Q: What is the target, and where does the binder sit?

Target sequence: MTEKSALTGGCLCGAVRYRCPEPPSPGALCHCTSCRRAAGAHAVAWFTVPDSTLVFTHGQPVIFKSSPPVERSFCARCGTQLTYRNQRWPGEVDITVGSLDEPARVAPTAHIWMQDAAAWDKPGDGLPRHPRSRLDPTA

Starting binder sequence: NPDVEKTIRLAEEYDKFLTRRQRKEFRRHFREFVRAYRSGNLTEEDANRFYLAVHNIAERTKNPSEEQIRVVHRLMHFLRLLAGHP

Co-folded model of the target and the binder:
């Protein structure tokens, strides 16, 4: 099987750039309140890679500890949200799909935390919609 | 639940790479996970406990093969999704 090239991405202004492998499994669109507020967006698409495989090739993001186990990172210059780490799940890092140079290479396969979504936010993509995590039955 | 069924298959695959000592610890958690699922009582915390057990085993494994690394990363990722990934 031919491996695809590594994924690359970064912030809006170019001060922070990264490289990582393709994720081992599909990502999700998260509608939770924390993701919405952190990004200023109705939902955030995430993908996950093993933490040791993410390399910043230019600059370094600023880290915000949003709760004791959770760190979020973003570009200090332009604010682009980049990563999420939770000590509840050590060894993995989540990366915003929107910061990828080629976001189409990483398609989310579900919506999670729909219970926190704005009432007008009604996805039309046919993907499963979970009130909370993927363990919850779709509504 | 197809995500849980996939997780079970990945756990069975990962078991094949473990030493006798690792298997004892791993299978205890795996049986708890499967029992909770089959009784209709699987919670996000059950998934998280199994995730942490797998992480600890993986972290202590010396010189894992590339196949072993690939399998355990997939297993951990699916467990995390079940454990309430935001």
């Amino acid at each position: 099987m031919t491996e695809k090239s590594a994924l690359t991405g970064g912030c809006l202004c170019g001060a922070v750039r990264y490289r990582c492998p393709e994720p081992p499994s599909p990502g999700a669109l998260c509608h939770c309140t924390s993701c919405r507020r952190a990004a200023g967006a109705h939902a955030v698409a995430w993908f996950t890679v093993p933490d040791s495989t993410l390399v910043f090739t230019h600059g370094q993001p600023v880290i915000f500890k949003s709760s004791p186990p959770v760190e979020r990172s973003f570009c200090a210059r332009c604010g682009t949200q980049l990563t999420y780490r939770n000590q509840r799940w050590p060894g993995e890092v989540d990366i915003t799909v929107g910061s990828l140079d080629e976001p189409a290479r990483v398609a989310p396969t579900a919506h999670i935390w729909m219970q926190d979504a704005a009432a007008w936010d009604k996805p039309g993509d046919g993907l499963p919609r979970h009130p909370r995590s993927r363990l919850d039955p779709t509504a | 639940n197809p995500d849980v069924e996939k997780t079970i298959r990945l756990a069975e695959e990962y078991d094949k790479f473990l030493t006798r000592r690792q298997r004892k610890e791993f299978r205890r958690h795996f049986r708890e996970f499967v029992r909770a699922y089959r009784s209709g009582n699987l919670t996000e915390e059950d998934a998280n406990r199994f995730y942490l057990a797998v992480h600890n085993i993986a972290e202590r494994t010396k010189n894992p093969s590339e196949e072993q690394i690939r399998v355990v990363h997939r297993l951990m990722h699916f467990l995390r999704l079940l454990a309430g990934h935001p």

A: It is a GFA family protein. The 86-residue minibinder lays its third and fourth helices against several target strands and two target loops, one around Trp89 and one around Arg134. All structures and binding effects here are computed, and none is tested experimentally.

Q: Is predicted binding lower or higher after H55Y?

A: Higher. In helix 3, His55 rests on target Pro90, while Tyr55 also reaches Gly91. The larger ring probably covers that loop better. This variant becomes the best design so far.

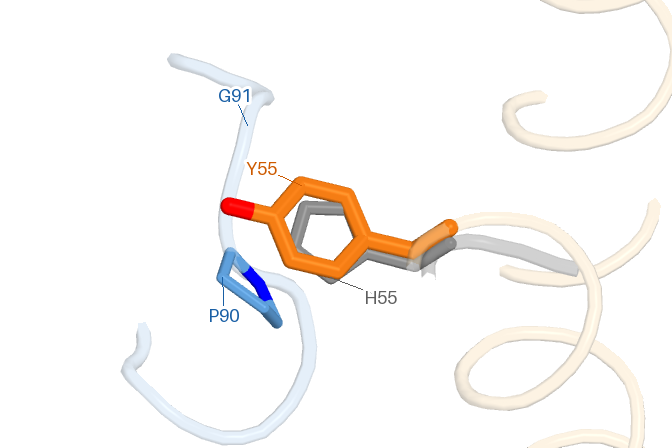
H55Y beside target Pro90 and Gly91, with the old side chain gray, the new one orange and target residues blue. Throughout, dashed lines are the polar contacts of just the one model drawn; the discussion ignores those that don't recur across predictions.

Q: So if I add T43I and R80A, does predicted binding go down?

A: No, it holds steady, and neither is kept. Binder loop position 43 grazes target Leu135 either way. In helix 4, Ala80 still touches target Trp89 but loses arginine's salt bridges to Glu92 and Asp94, so those bridges seem dispensable here.

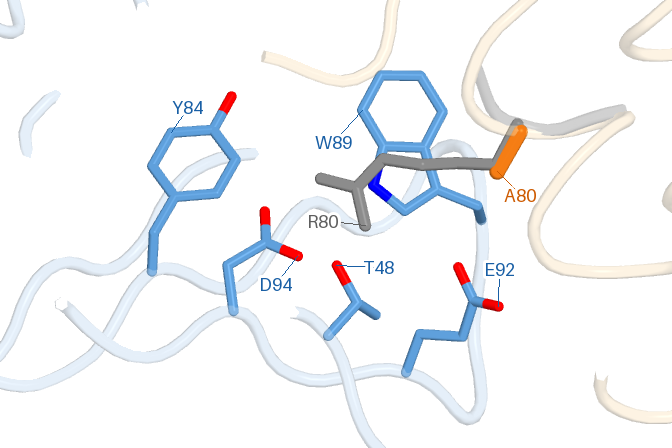
R80A with target Trp89, Glu92 and Asp94.

Q: True or false: Y55Q with P86N strengthens predicted binding.

A: False; it gets weaker. The pair removes the rings that meet target Pro90, Gly91 and Tyr84. Lost packing may be responsible, but the variant has no reliable modeled placement.

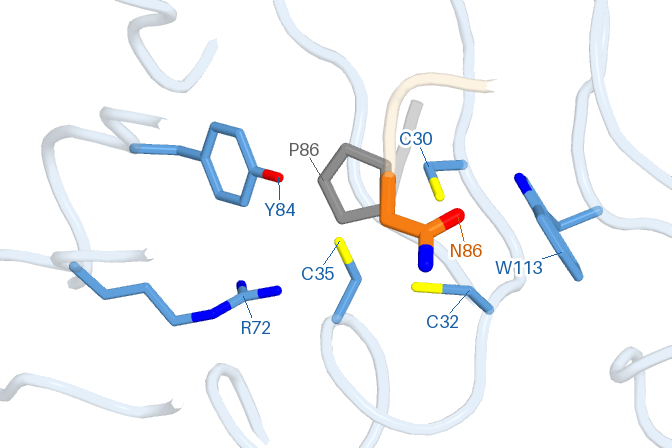
P86N with target Cys30, Tyr84 and Trp113.

Q: Is predicted binding lower or higher after T43W and N48Y?

A: Much lower. Beforehand, binder Thr43 skims target Leu135, while binder Asn48 lies against target Arg88 and hydrogen-bonds to Trp89. The new complex is too uncertain to show whether either bulky replacement fits.

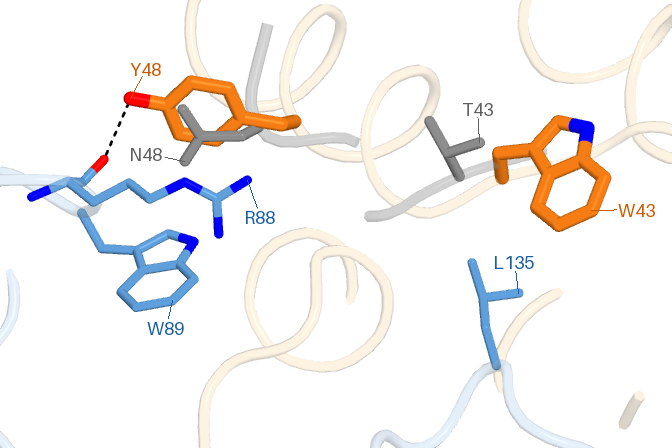
T43W and N48Y with target Arg88, Trp89 and Leu135.

Q: If I introduce Y51K and L82P, does predicted binding go down?

A: Yes, it drops sharply. Binder Tyr51 contacts target Trp89 and the Pro90 backbone, and binder Leu82 meets target Leu135. Their replacements cannot be placed reliably. Proline may disrupt helix 4, though its effect cannot be separated from lysine's.

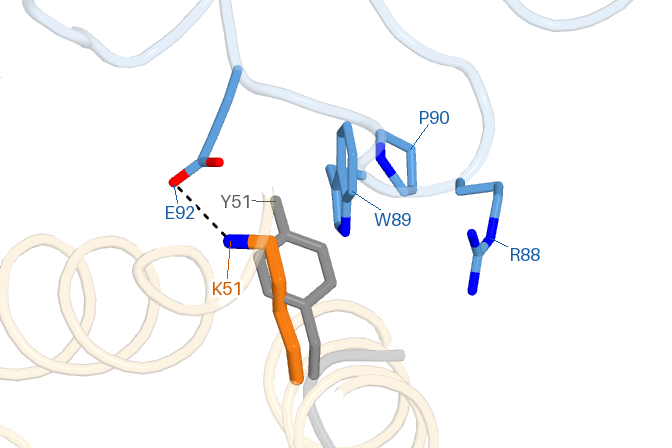
Y51K with target Trp89, Pro90 and Glu92.

Q: True or false: F78Y improves modeled binding.

A: False; it is essentially unchanged. Either ring in helix 4 leans on target Ser25, and the added hydroxyl seems to offer little.

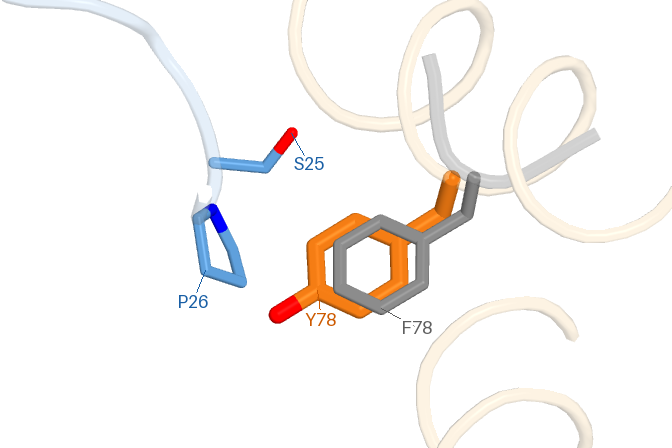
F78Y with target Ser25 and Pro26.

Q: Is predicted binding lower or higher after N48Y alone?

A: Neither; essentially the same. Tyr48 touches target Arg88 and Trp89, trading the hydrogen bond to Trp89 for one to the Arg88 backbone, while binder Leu52 loses target Pro90. Since tyrosine is tolerated, the earlier drop likely involves T43W, alone or in combination.

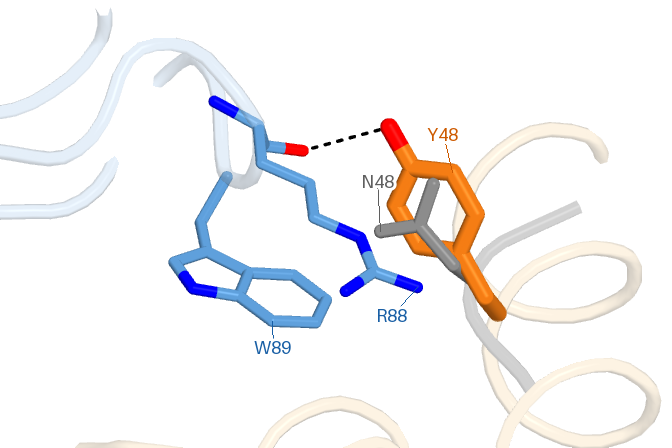
N48Y with target Arg88 and Trp89.

Q: So with Y51R and L52S, does predicted binding fall?

A: No, it holds steady. Arg51 preserves the contacts with target Trp89 and the Pro90 backbone and adds a salt bridge to Glu92. Binder Ser52 gives up leucine's packing on target Pro90, so gain and loss may cancel.

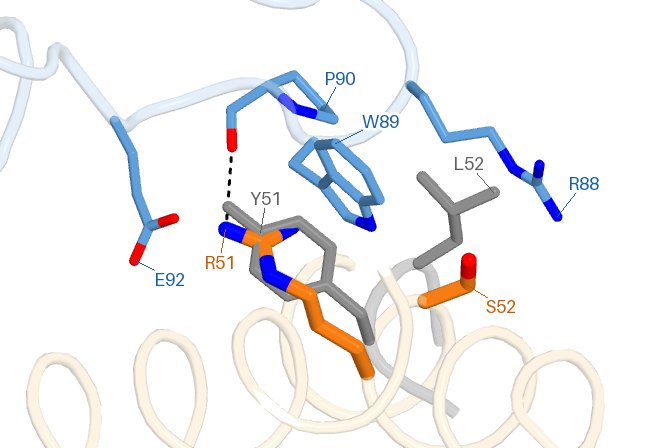
Y51R and L52S with target Trp89, Pro90 and Glu92.

Q: True or false: N48D with Y55A strengthens predicted binding.

A: False; it weakens. Alanine removes the ring covering target Pro90 and Gly91, and aspartate puts a charge where a neutral amide bonds to target Trp89. Either could hurt, but no dependable structure emerges. Only H55Y carries forward at this point.

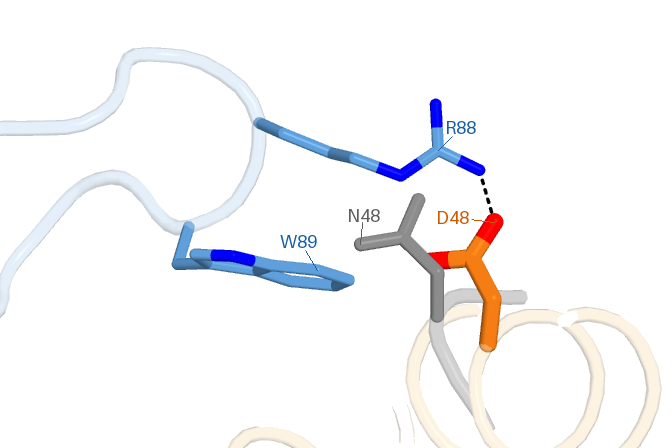
N48D with target Arg88 and Trp89.

Q: Is predicted binding lower or higher after N48H and L81Q?

A: Much higher, and both are kept. His48 loses asparagine's hydrogen bond to target Trp89, but lies against Trp89 and Arg88 and bonds to the latter's side chain and backbone. In helix 4, Gln81 retains leucine's packing on target Arg134 and adds hydrogen bonds to it and the Pro26 backbone. Combining packing with polar bonds at both loops may explain the gain, though neither substitution is isolated.

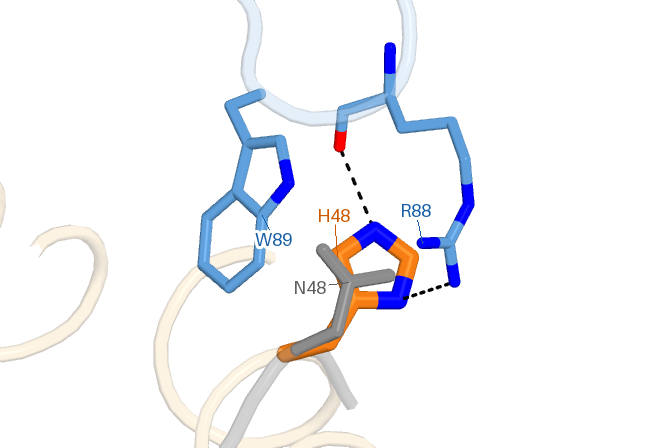
N48H with target Arg88 and Trp89.

Q: If I now introduce D3Y, does predicted binding go down?

A: No, it stays level. In helix 1, Tyr3 still lies along target Arg134, replacing aspartate's salt bridge with a hydrogen bond. The trade appears even and is not kept.

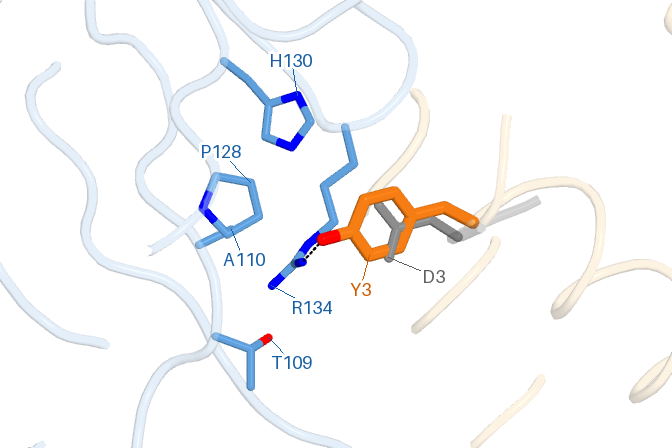
D3Y with target His130 and Arg134.

Q: True or false: D3Y and F78Y together strengthen modeled binding.

A: False; it is about the same. Tyr3 makes the same trade at target Arg134, and the binder's ring at 78 shifts from target Pro26 to Ser25. Neither is adopted.

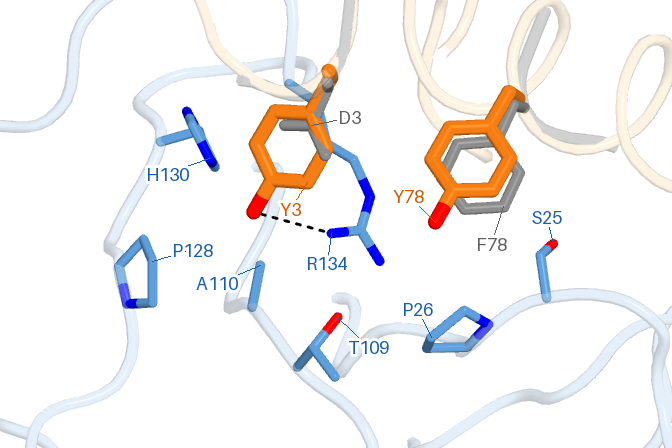
D3Y and F78Y with target Ser25, Pro26 and Arg134.

Q: Is predicted binding lower or higher after H48N and Q81F?

A: Much lower. Asn48 bonds to target Trp89 but loses Arg88. Binder Phe81 touches target Gly27, Ala28 and Arg134, yet cannot make glutamine's hydrogen bonds. This suggests that added nonpolar contact cannot replace the pair's polar bonds.

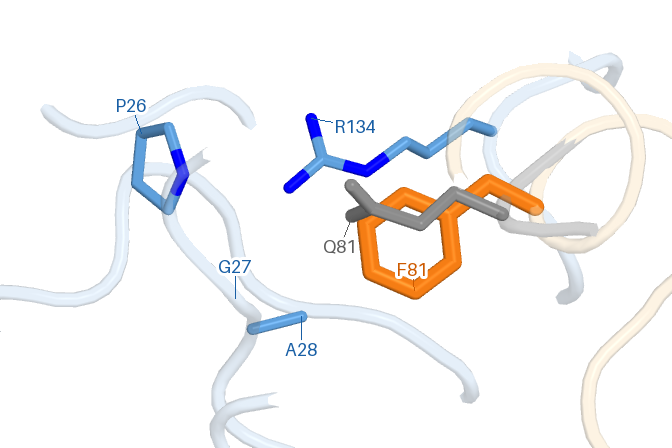
Q81F with target Gly27, Ala28 and Arg134.

Q: So if I combine D3Y with A47V, does predicted binding go down?

A: No, it goes up, and both join the best design so far. In helix 3, Ala47 hardly reaches target Trp89, whereas Val47 contacts both Trp89 and Leu135. Binder Tyr3 rests on target Arg134 without the salt bridge. Since D3Y alone is neutral, valine probably drives the gain by filling space between the target loops.

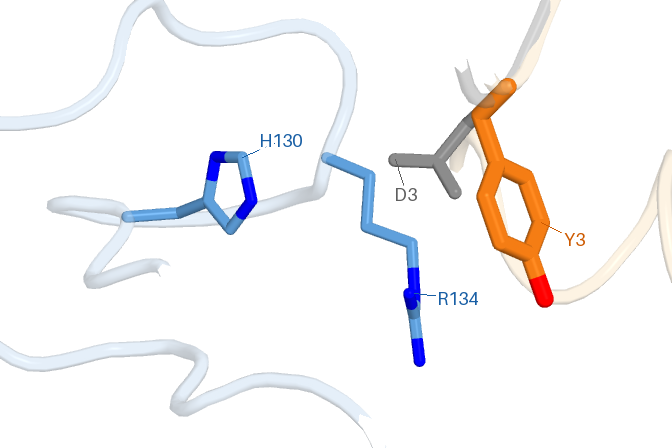
D3Y with target His130 and Arg134.

Q: True or false: L79I strengthens predicted binding.

A: False; it is essentially unchanged, so leucine stays. Binder Leu79 only brushes target Trp89, and isoleucine finds no lasting contact, suggesting a peripheral position.

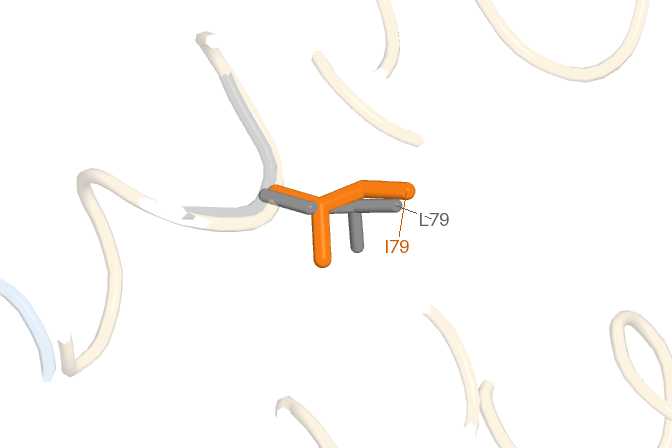
L79I, with no target residue near enough to draw.

Q: Is predicted binding lower or higher after E44W and G84S?

A: Lower. In helix 3, Trp44 exchanges a salt bridge with target Arg88 for packing on Arg88 and Trp89, and binder His48 loses a hydrogen bond to that arginine. Binder loop position 84 makes only glancing contacts either way. The polar losses are a plausible cause, though replacing glycine may also matter.

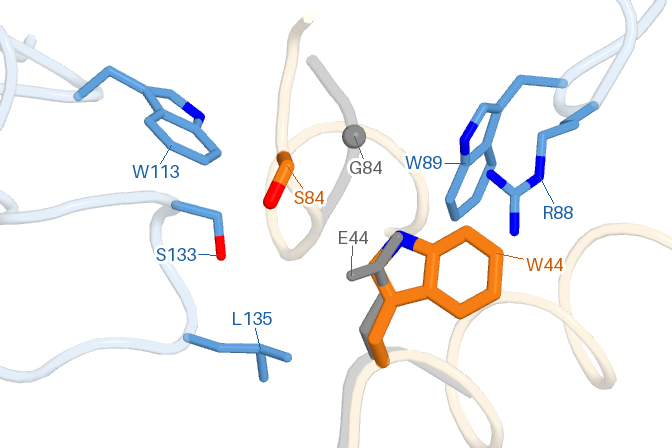
E44W and G84S with target Arg88, Trp89, Trp113 and Ser133.

Q: If I introduce L42F and Q81N, does predicted binding go down?

A: Yes, it drops. Binder loop position 42 meets target Leu135 with either side chain. Binder Asn81 bonds to the target Pro26 backbone but loses glutamine's contacts with Arg134. The shorter amide may lack the reach, although Phe42 could contribute.

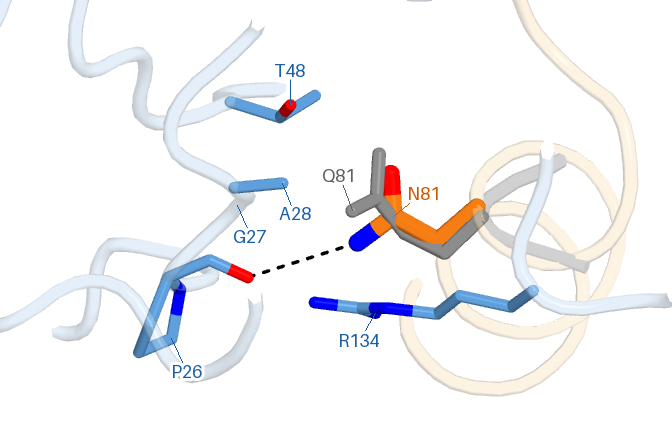
Q81N with target Pro26 and Arg134.

Q: Which design is best overall?

A: The one carrying D3Y, A47V, N48H, H55Y and L81Q. It is predicted to bind far better than the start, with a confidently modeled interface.

Its sequence: NPYVEKTIRLAEEYDKFLTRRQRKEFRRHFREFVRAYRSGNLTEEDVHRFYLAVYNIAERTKNPSEEQIRVVHRLMHFLRQLAGHP

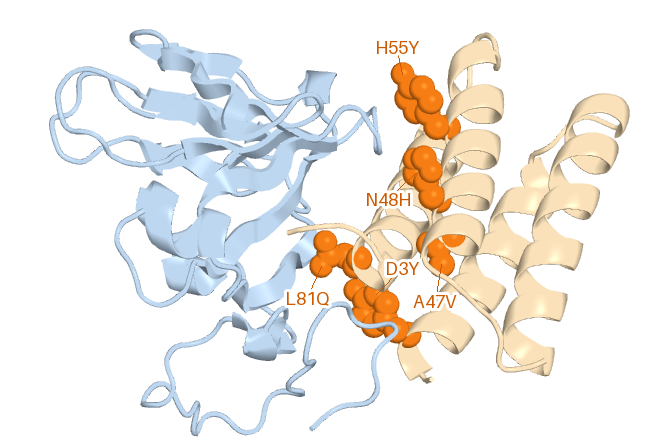
The final complex, with the target pale blue, the binder pale orange and side chains that differ from the start as orange spheres.

Q: What does this target want from a binder?

A: The predictions favor engaging both target loops. On binder helix 3, that means a small branched hydrophobe at 47 between target Trp89 and Leu135, and tyrosine at 55 over target Pro90 and Gly91. They also favor polar partners for the target's arginines: binder Glu44 and His48 for Arg88, and binder Gln81 for Arg134, although that evidence comes from paired substitutions. Binder positions 3, 78, 79 and 80 appear more tolerant.

With the same caution about pairs, the predictions argue against tryptophan at binder position 43 or 44, proline at 82, losing the ring at 55, and a shorter or nonpolar side chain at 81.